The target is a MarR-family DNA-binding transcriptional regulator from Rhodobacterales. The site in question spans a helix and the strands and loops beside it.

Target sequence: MPDTLLIGQIGYQIARTNRQLELDLEARLKPLSLSVDQFRILRCLGENGRLPMGELASSVFVEPANLTKIIDRMTSENLVMRVPDDKDRRRVLVTLAPEGTAKNATLDPIIREHDAYARDVLAAEDGDPLRRLLAGIKASG

Starting design, a 63-residue minibinder: MTRESLEEQIMELARESFERGRKNGNEELKEFAFRIQAKMMARYYGFSEEIGLAAFEKYLALQ

Predicted structure:
Amino acid sequence: MPDTLLIGQIGYQIARTNRQLELDLEARLKPLSLSVDQFRILRCLGENGRLPMGELASSVFVEPANLTKIIDRMTSENLVMRVPDDKDRRRVLVTLAPEGTAKNATLDPIIREHDAYARDVLAAEDGDPLRRLLAGIKASG
Amino acid sequence: MTRESLEEQIMELARESFERGRKNGNEELKEFAFRIQAKMMARYYGFSEEIGLAAFEKYLALQ
């Protein structure tokens, strides 16, 4: 069946499109010395406040061991820090440091430009129908 | 938070961070990052950065 060829598989098409979008975002972040993972960490913490490492890793699609290295790098750049949980001092949360909050606030133009690129790649004149389709996809678990 | 509690928490965080992934070859980044972490954590709780840094240096001296 022609629809079983790699290029015709929905999973492959999504992966190829995601790679294209990530390359664009990566290029836009490079002048700011941010990786895509770092960008997502800043946004996630800005939106949700402080989070445990495991929850942050899940939210930004990064393996926990790799997240530790990324957090150490971002800490060395004054962007994030670890704090104990007020309710359980044995729990460690990650939060934006003041410079991270400031850096995060400068990212809105990057987000708008990348979103416009994504609409062009997906041949979408309006992002709302696309967001509704993506939001309708059932989450695992 | 007391000064002693801050010191204890910084040393606990250091122990956790440095006991895991010891063979990754990133020891210099971890130390540099954790000096900054200790200073920021002290400031977060209303202490001078020097107090936070001293707590981390105490951890290092005991290793």
């Amino acid at each position: 069946m022609p629809d079983t060829l790699l290029i015709g598989q929905i999973g492959y098409q999504i992966a190829r499109t995601n790679r294209q979008l990530e390359l664009d975002l990566e290029a836009r972040l490079k002048p700011l010395s941010l990786s895509v993972d770092q960008f997502r960490i800043l946004r996630c913490l800005g939106e949700n406040g402080r989070l445990p490492m495991g929850e942050l890793a899940s939210s930004v699609f990064v393996e926990p061991a790799n997240l530790t290295k990324i957090i150490d790098r971002m800490t060395s750049e004054n962007l994030v820090m670890r704090v104990p949980d007020d309710k359980d001092r044995r729990r460690v949360l990650v939060t934006l440091a003041p410079e991270g909050t400031a850096k995060n606030a400068t990212l809105d133009p990057i987000i708008r430009e990348h979103d416009a690129y994504a609409r062009d790649v997906l041949a979408a004149e309006d992002g709302d129908p696309l967001r509704r389709l993506l939001a309708g996809i059932k989450a695992s678990g | 938070m007391t000064r002693e509690s801050l010191e204890e928490q910084i040393m606990e965080l250091a122990r956790e961070s440095f006991e895991r992934g010891r063979k990754n070859g990133n020891e210099e980044l971890k130390e540099f990052a954790f000096r900054i972490q200790a200073k920021m954590m002290a400031r977060y709780y209303g202490f001078s950065e020097e107090i936070g840094l001293a707590a981390f240096e105490k951890y290092l001296a005991l290793q």

On the target, the site comprised T68, K69, D72, R73, T75 and S76 in the helix, V80, M81, R82, V83, P84 and V92 in strands, and R50, N78, R89 and A97 in loops. The binder met it with helices 1 and 2. All structures and outcomes here were computed rather than measured, with effects on binding read from models of the complex. Each step made substitutions in the parent, the best design up to that point.

Step 1 was Q9D/Y44W. In the starting design, Q9 on helix 1 rested against target P84, while Y44 on helix 2 hydrogen-bonded to target R50 and lay against target R50, M81 and V83. The pair caused a large predicted loss, and the variant could not be placed reliably on the target. Tryptophan is bulkier than tyrosine and lacks its hydroxyl, and aspartate adds a charge, so either substitution could have been responsible.

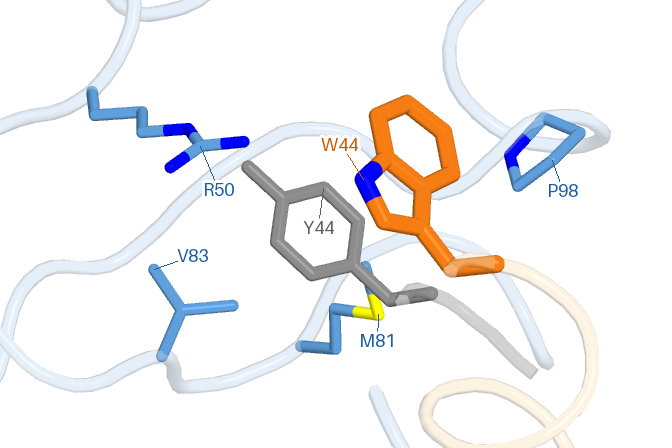
Y44W near target R50, M81, V83 and P98, with the old side chain in gray, the new one in orange and target residues in blue. Here and below, any dashes link polar atoms that lie close in one sampled model; the text counts only contacts that most of the models share.

Step 2, L29K, replaced a helix 2 leucine that leaned on target R73. Predicted binding was sharply reduced, with no dependable binding mode. A positive charge beside that arginine was plausibly unfavorable, as was giving up a nonpolar contact.

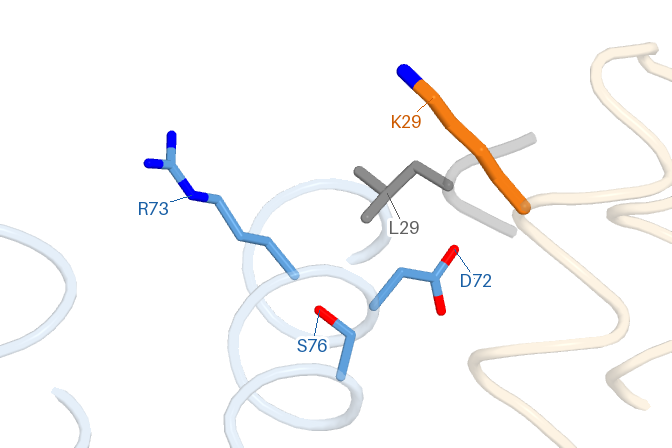
L29K beside target D72, R73 and S76.

In step 3, M40I changed a helix 2 methionine that lay against target N78 and M81. The variant was a far poorer predicted binder, and its position on the target was uncertain. A shorter, β-branched side chain may follow this surface less well than flexible methionine.

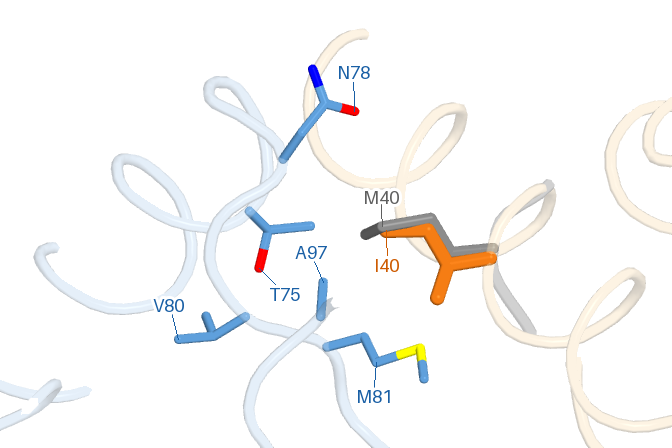
M40I laid onto the parent's pose, with target T75, N78, M81 and A97.

Step 4 returned to the leucine next to target R73 with L29S. The result was a large predicted loss, and no convincing complex emerged. Serine is uncharged, so repulsion could not be the whole story at this position; the leucine's packing probably mattered in this parent.

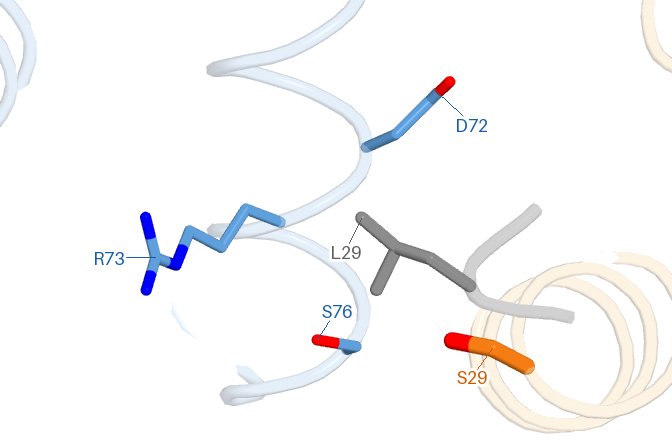
L29S with target D72, R73 and S76.

Step 5, A33L, enlarged a helix 2 alanine nestled against target D72, T75 and S76. Predicted binding fell steeply, leaving no trustworthy placement. The two helices seemed to approach too closely here to take a leucine comfortably.

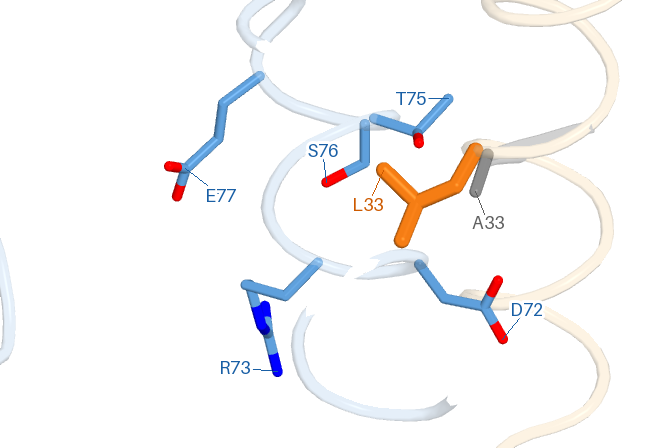
A33L superimposed on the parent's pose, facing target D72, T75 and S76.

Step 6, L29E/A33S, altered both the leucine on target R73 and the alanine on target D72, T75 and S76. Predicted binding was essentially unchanged, and the starting design remained the parent. E29 made no persistent contact, while S33 hydrogen-bonded to the backbone of target D72. Serine was apparently small enough to fit. Its hydrogen bond, or a negative charge in the vicinity of target R73, may have offset the missing leucine.

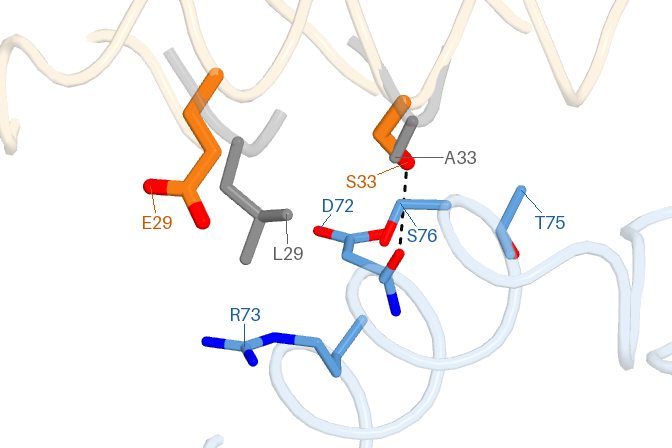
L29E/A33S opposite target D72, R73, T75 and S76.

Step 7 was Q37F. This helix 2 glutamine lay along target M81 and R82 and hydrogen-bonded to the backbone of the latter. A large predicted loss followed, with no well-defined complex. Phenylalanine cannot make that bond, which probably helped to align the binder on the strand.

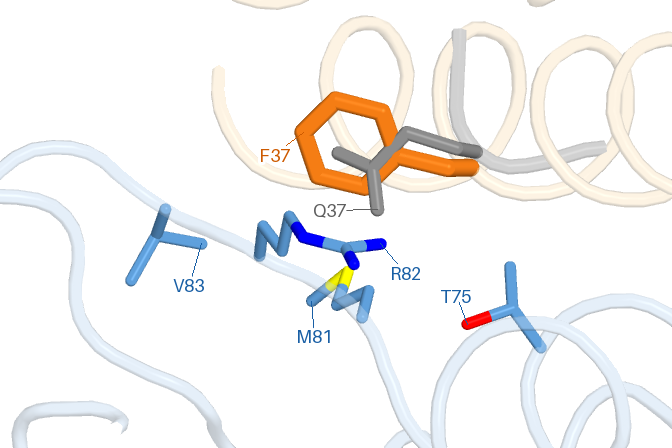
Q37F laid onto the parent's pose, near target T75, M81, R82 and V83.

In step 8, S5E replaced a helix 1 serine that hydrogen-bonded to target R89. Predicted binding improved. E5 formed a salt bridge with the same arginine, and its greater reach and opposite charge likely suited that loop better. S5E was carried forward.

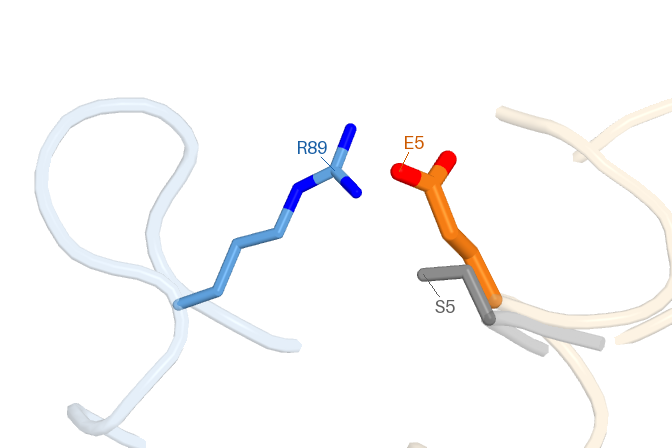
S5E next to target R89.

Step 9, I36H, exchanged a helix 2 isoleucine that sat on target S76. The variant was a much poorer predicted binder than the new parent and could not be positioned with confidence. In this sequence, a polar ring may have been hard to accommodate in place of a nonpolar side chain.

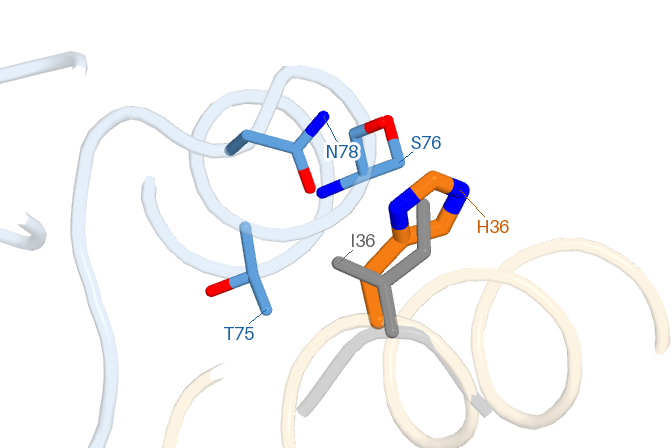
I36H with target T75, S76 and N78.

Step 10 was F32E, at a helix 2 phenylalanine that also touched target S76. There was no appreciable predicted gain or loss, so the parent was kept. E32 had no lasting contact with the target, which suggested that the ring had contributed little.

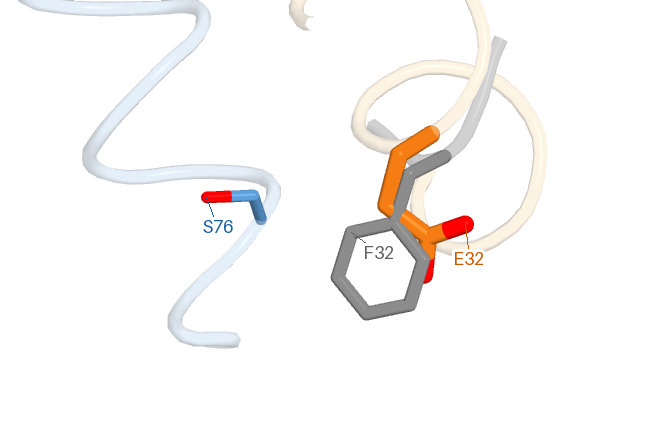
F32E beside target S76.

Step 11, M40T, shortened the methionine, which in this parent reached target N78, M81 and A97. Predicted binding was greatly reduced. T40 hydrogen-bonded to target N78 and still touched target M81, but Y44 lost its contact with target V83, and Y45 with target P84. New contacts, of I36 with target N78 and a salt bridge from R43 to target E99, did not compensate. The small, branched residue may have shifted the binder away from the strand.

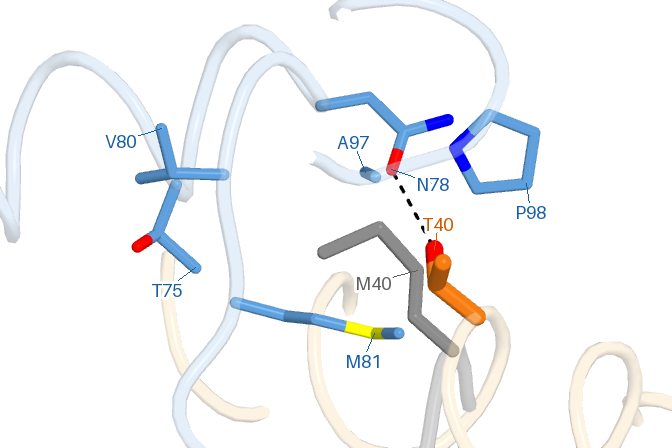
M40T among target T75, N78, M81 and A97.

In step 12, K30V removed a helix 2 lysine that formed a salt bridge with target D72. Predicted binding stayed about level, and the substitution was not kept. V30 only grazed target D72. Elsewhere, R43 paired with target E99, and R20 touched target T68 while nearing the like-charged target R82. The lysine's salt bridge was either dispensable or balanced by these changes.

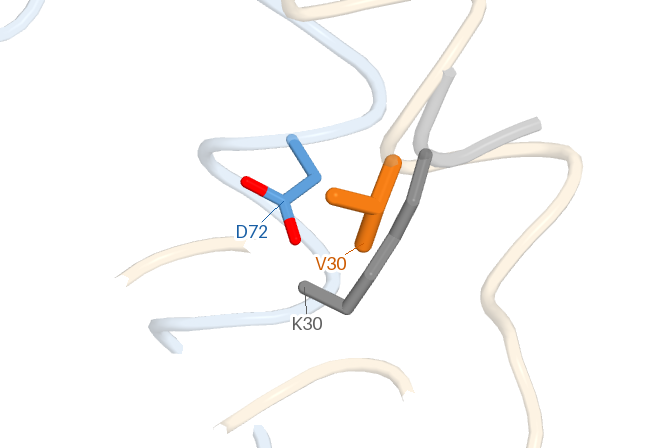
K30V opposite target D72.

Step 13, M1L, changed the binder's first residue, in a loop that brushed target P84 and R89. It gave a predicted loss. L1 retained only a faint contact with target R89, a difference too small to explain the result.

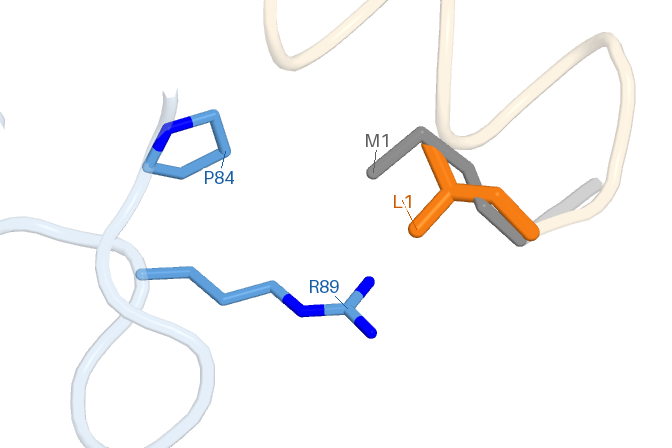
M1L near target P84 and R89.

Step 14 was R20S/I36H. R20 on helix 1 had no stable target contact in the parent, and I36 sat on target S76. The variant was a better predicted binder and became the parent. H36 lay against target T75 and S76 and hydrogen-bonded to target N78, M40 gained contact with target T75, and S20 stayed clear of the target. Since I36H alone had fared badly in the same parent, R20S made the difference in the histidine's presence. Removing a long, positive side chain may have let the binder settle so that the ring could reach its polar partners, but R20S was never tested alone.

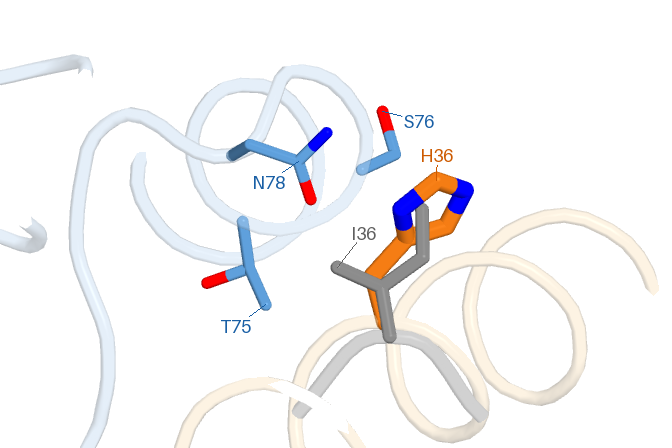
I36H facing target T75, S76 and N78.

Step 15 applied F32E to this parent, where the phenylalanine still rested on target S76. This time it brought a predicted gain and was carried forward. E32 merely skimmed target S76, but L29 gained contact with target R73 and F34 with target R82, although K30 also drew near the like charge of target R82. The benefit was probably indirect, with loss of the ring letting helix 2 seat better in the R20S/I36H background.

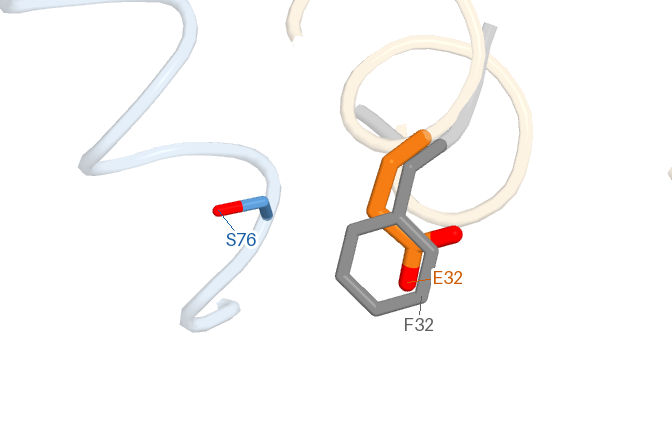
F32E with target S76.

Step 16 made M40I in the updated parent, whose methionine touched target T75, N78 and M81. Predicted binding was reduced. I40 kept target N78 and M81 but traded target T75 for A97. R43 gained a salt bridge to target E99, while E5 lost its own to target R89. As with threonine, a branched residue here seemed to disturb distant parts of the interface.

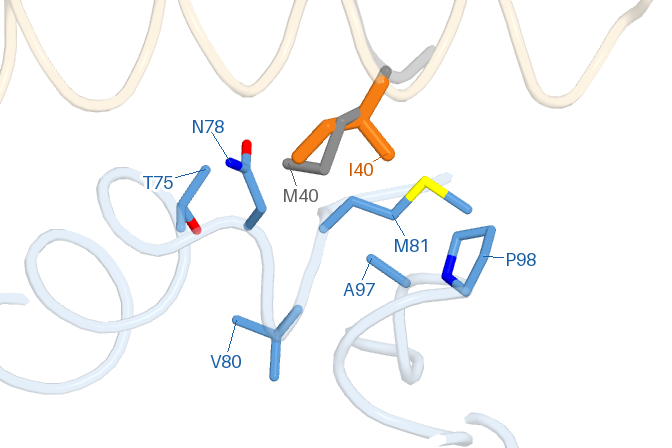
M40I among target T75, N78, M81 and A97.

Step 17 was L29E/A33L. The leucine had lain against target D72 and R73, and the alanine against target D72 and T75. Together the substitutions produced a large predicted loss. E29 made no persistent contact, while L33 touched target D72, T75 and S76. H36 moved its backbone hydrogen bond from target S76 to T75, F34 left target R82, and E8 replaced E5 as the partner of target R89. These shifts were consistent with crowding at binder position 33, though the effects of the two substitutions could not be separated.

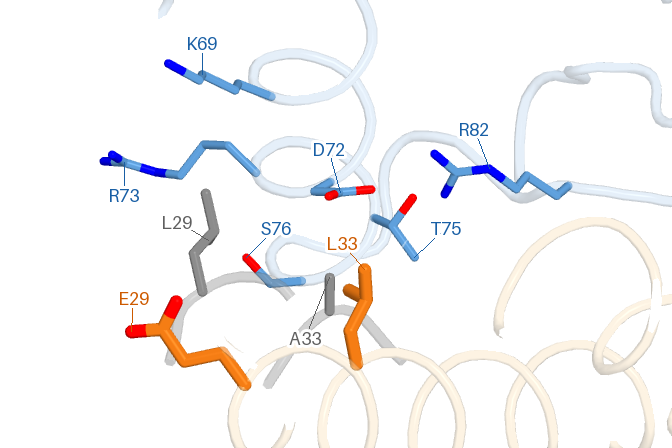
L29E/A33L with target K69, D72, R73, T75, S76 and R82.

In step 18, M1G removed the terminal side chain that lightly touched target P84 and R89. The variant was a far poorer predicted binder. G1 had no stable contact, the salt bridge from E5 to target R89 disappeared, and F34 lost target R82. Given that leucine also fell short, methionine may have helped to position the start of helix 1, though its own slight contacts did not account for so large an effect.

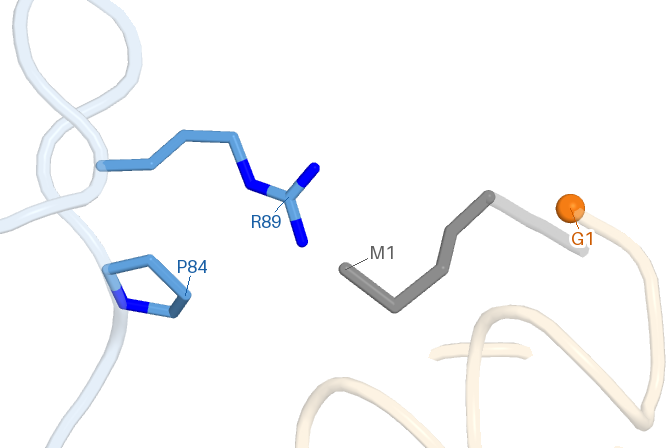
M1G near target P84 and R89.

Step 19, S17D, put a charge on a helix 1 position whose serine only just reached target R82. Predicted binding dropped sharply. D17 formed a salt bridge with target R82, but F34 no longer lay against that arginine. The new pairing may have drawn the arginine away from a more useful contact, or cost more in desolvation than it returned.

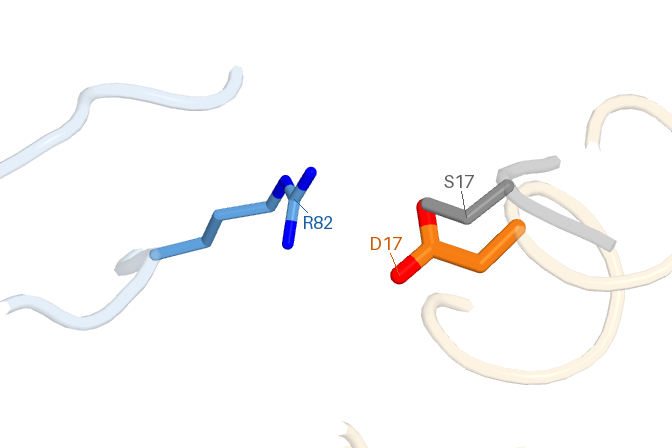
S17D beside target R82.

The best design overall came from step 15 and carried S5E/R20S/F32E/I36H. It was a far better predicted binder than the starting design, and its interface was modelled with confidence.

Final sequence: MTREELEEQIMELARESFESGRKNGNEELKEEAFRHQAKMMARYYGFSEEIGLAAFEKYLALQ

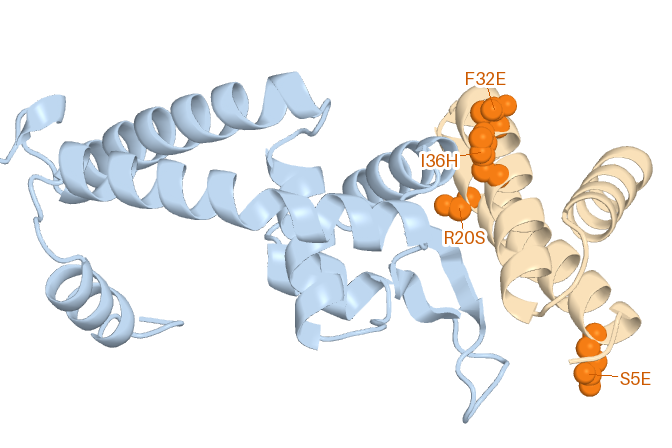
The final complex, with the target in pale blue, the binder in pale orange and side chains that differ from the start as orange spheres.

Overall, the predictions favored a binder whose helix 2 carried most of the interface. Against the target helix, they favored a small residue at binder position 33 and leucine at 29, although glutamate there was tolerated alongside S33. Histidine at 36 suited target T75, S76 and N78 when accompanied by serine at 20, and in that background glutamate was preferred to phenylalanine at 32. Along the target strand, the favored design kept glutamine at 37 for the backbone of target R82, flexible methionine at 40 over target N78 and M81, and tyrosine at 44 for target R50, although the tyrosine was never varied alone. Binder L13, F34 and M41 supplied nonpolar packing around target R82, P84 and V92. Near the binder's N-terminus, the predictions favored glutamate at 5 to pair with target R89, and methionine at 1.

They disfavored bulk at binder position 33, β-branched residues at 40, phenylalanine at 37, lysine or serine at 29, and leucine or glycine at 1. Aspartate at 17 was also disfavored despite its salt bridge, so an added charge pair was best judged together with the contacts it displaced.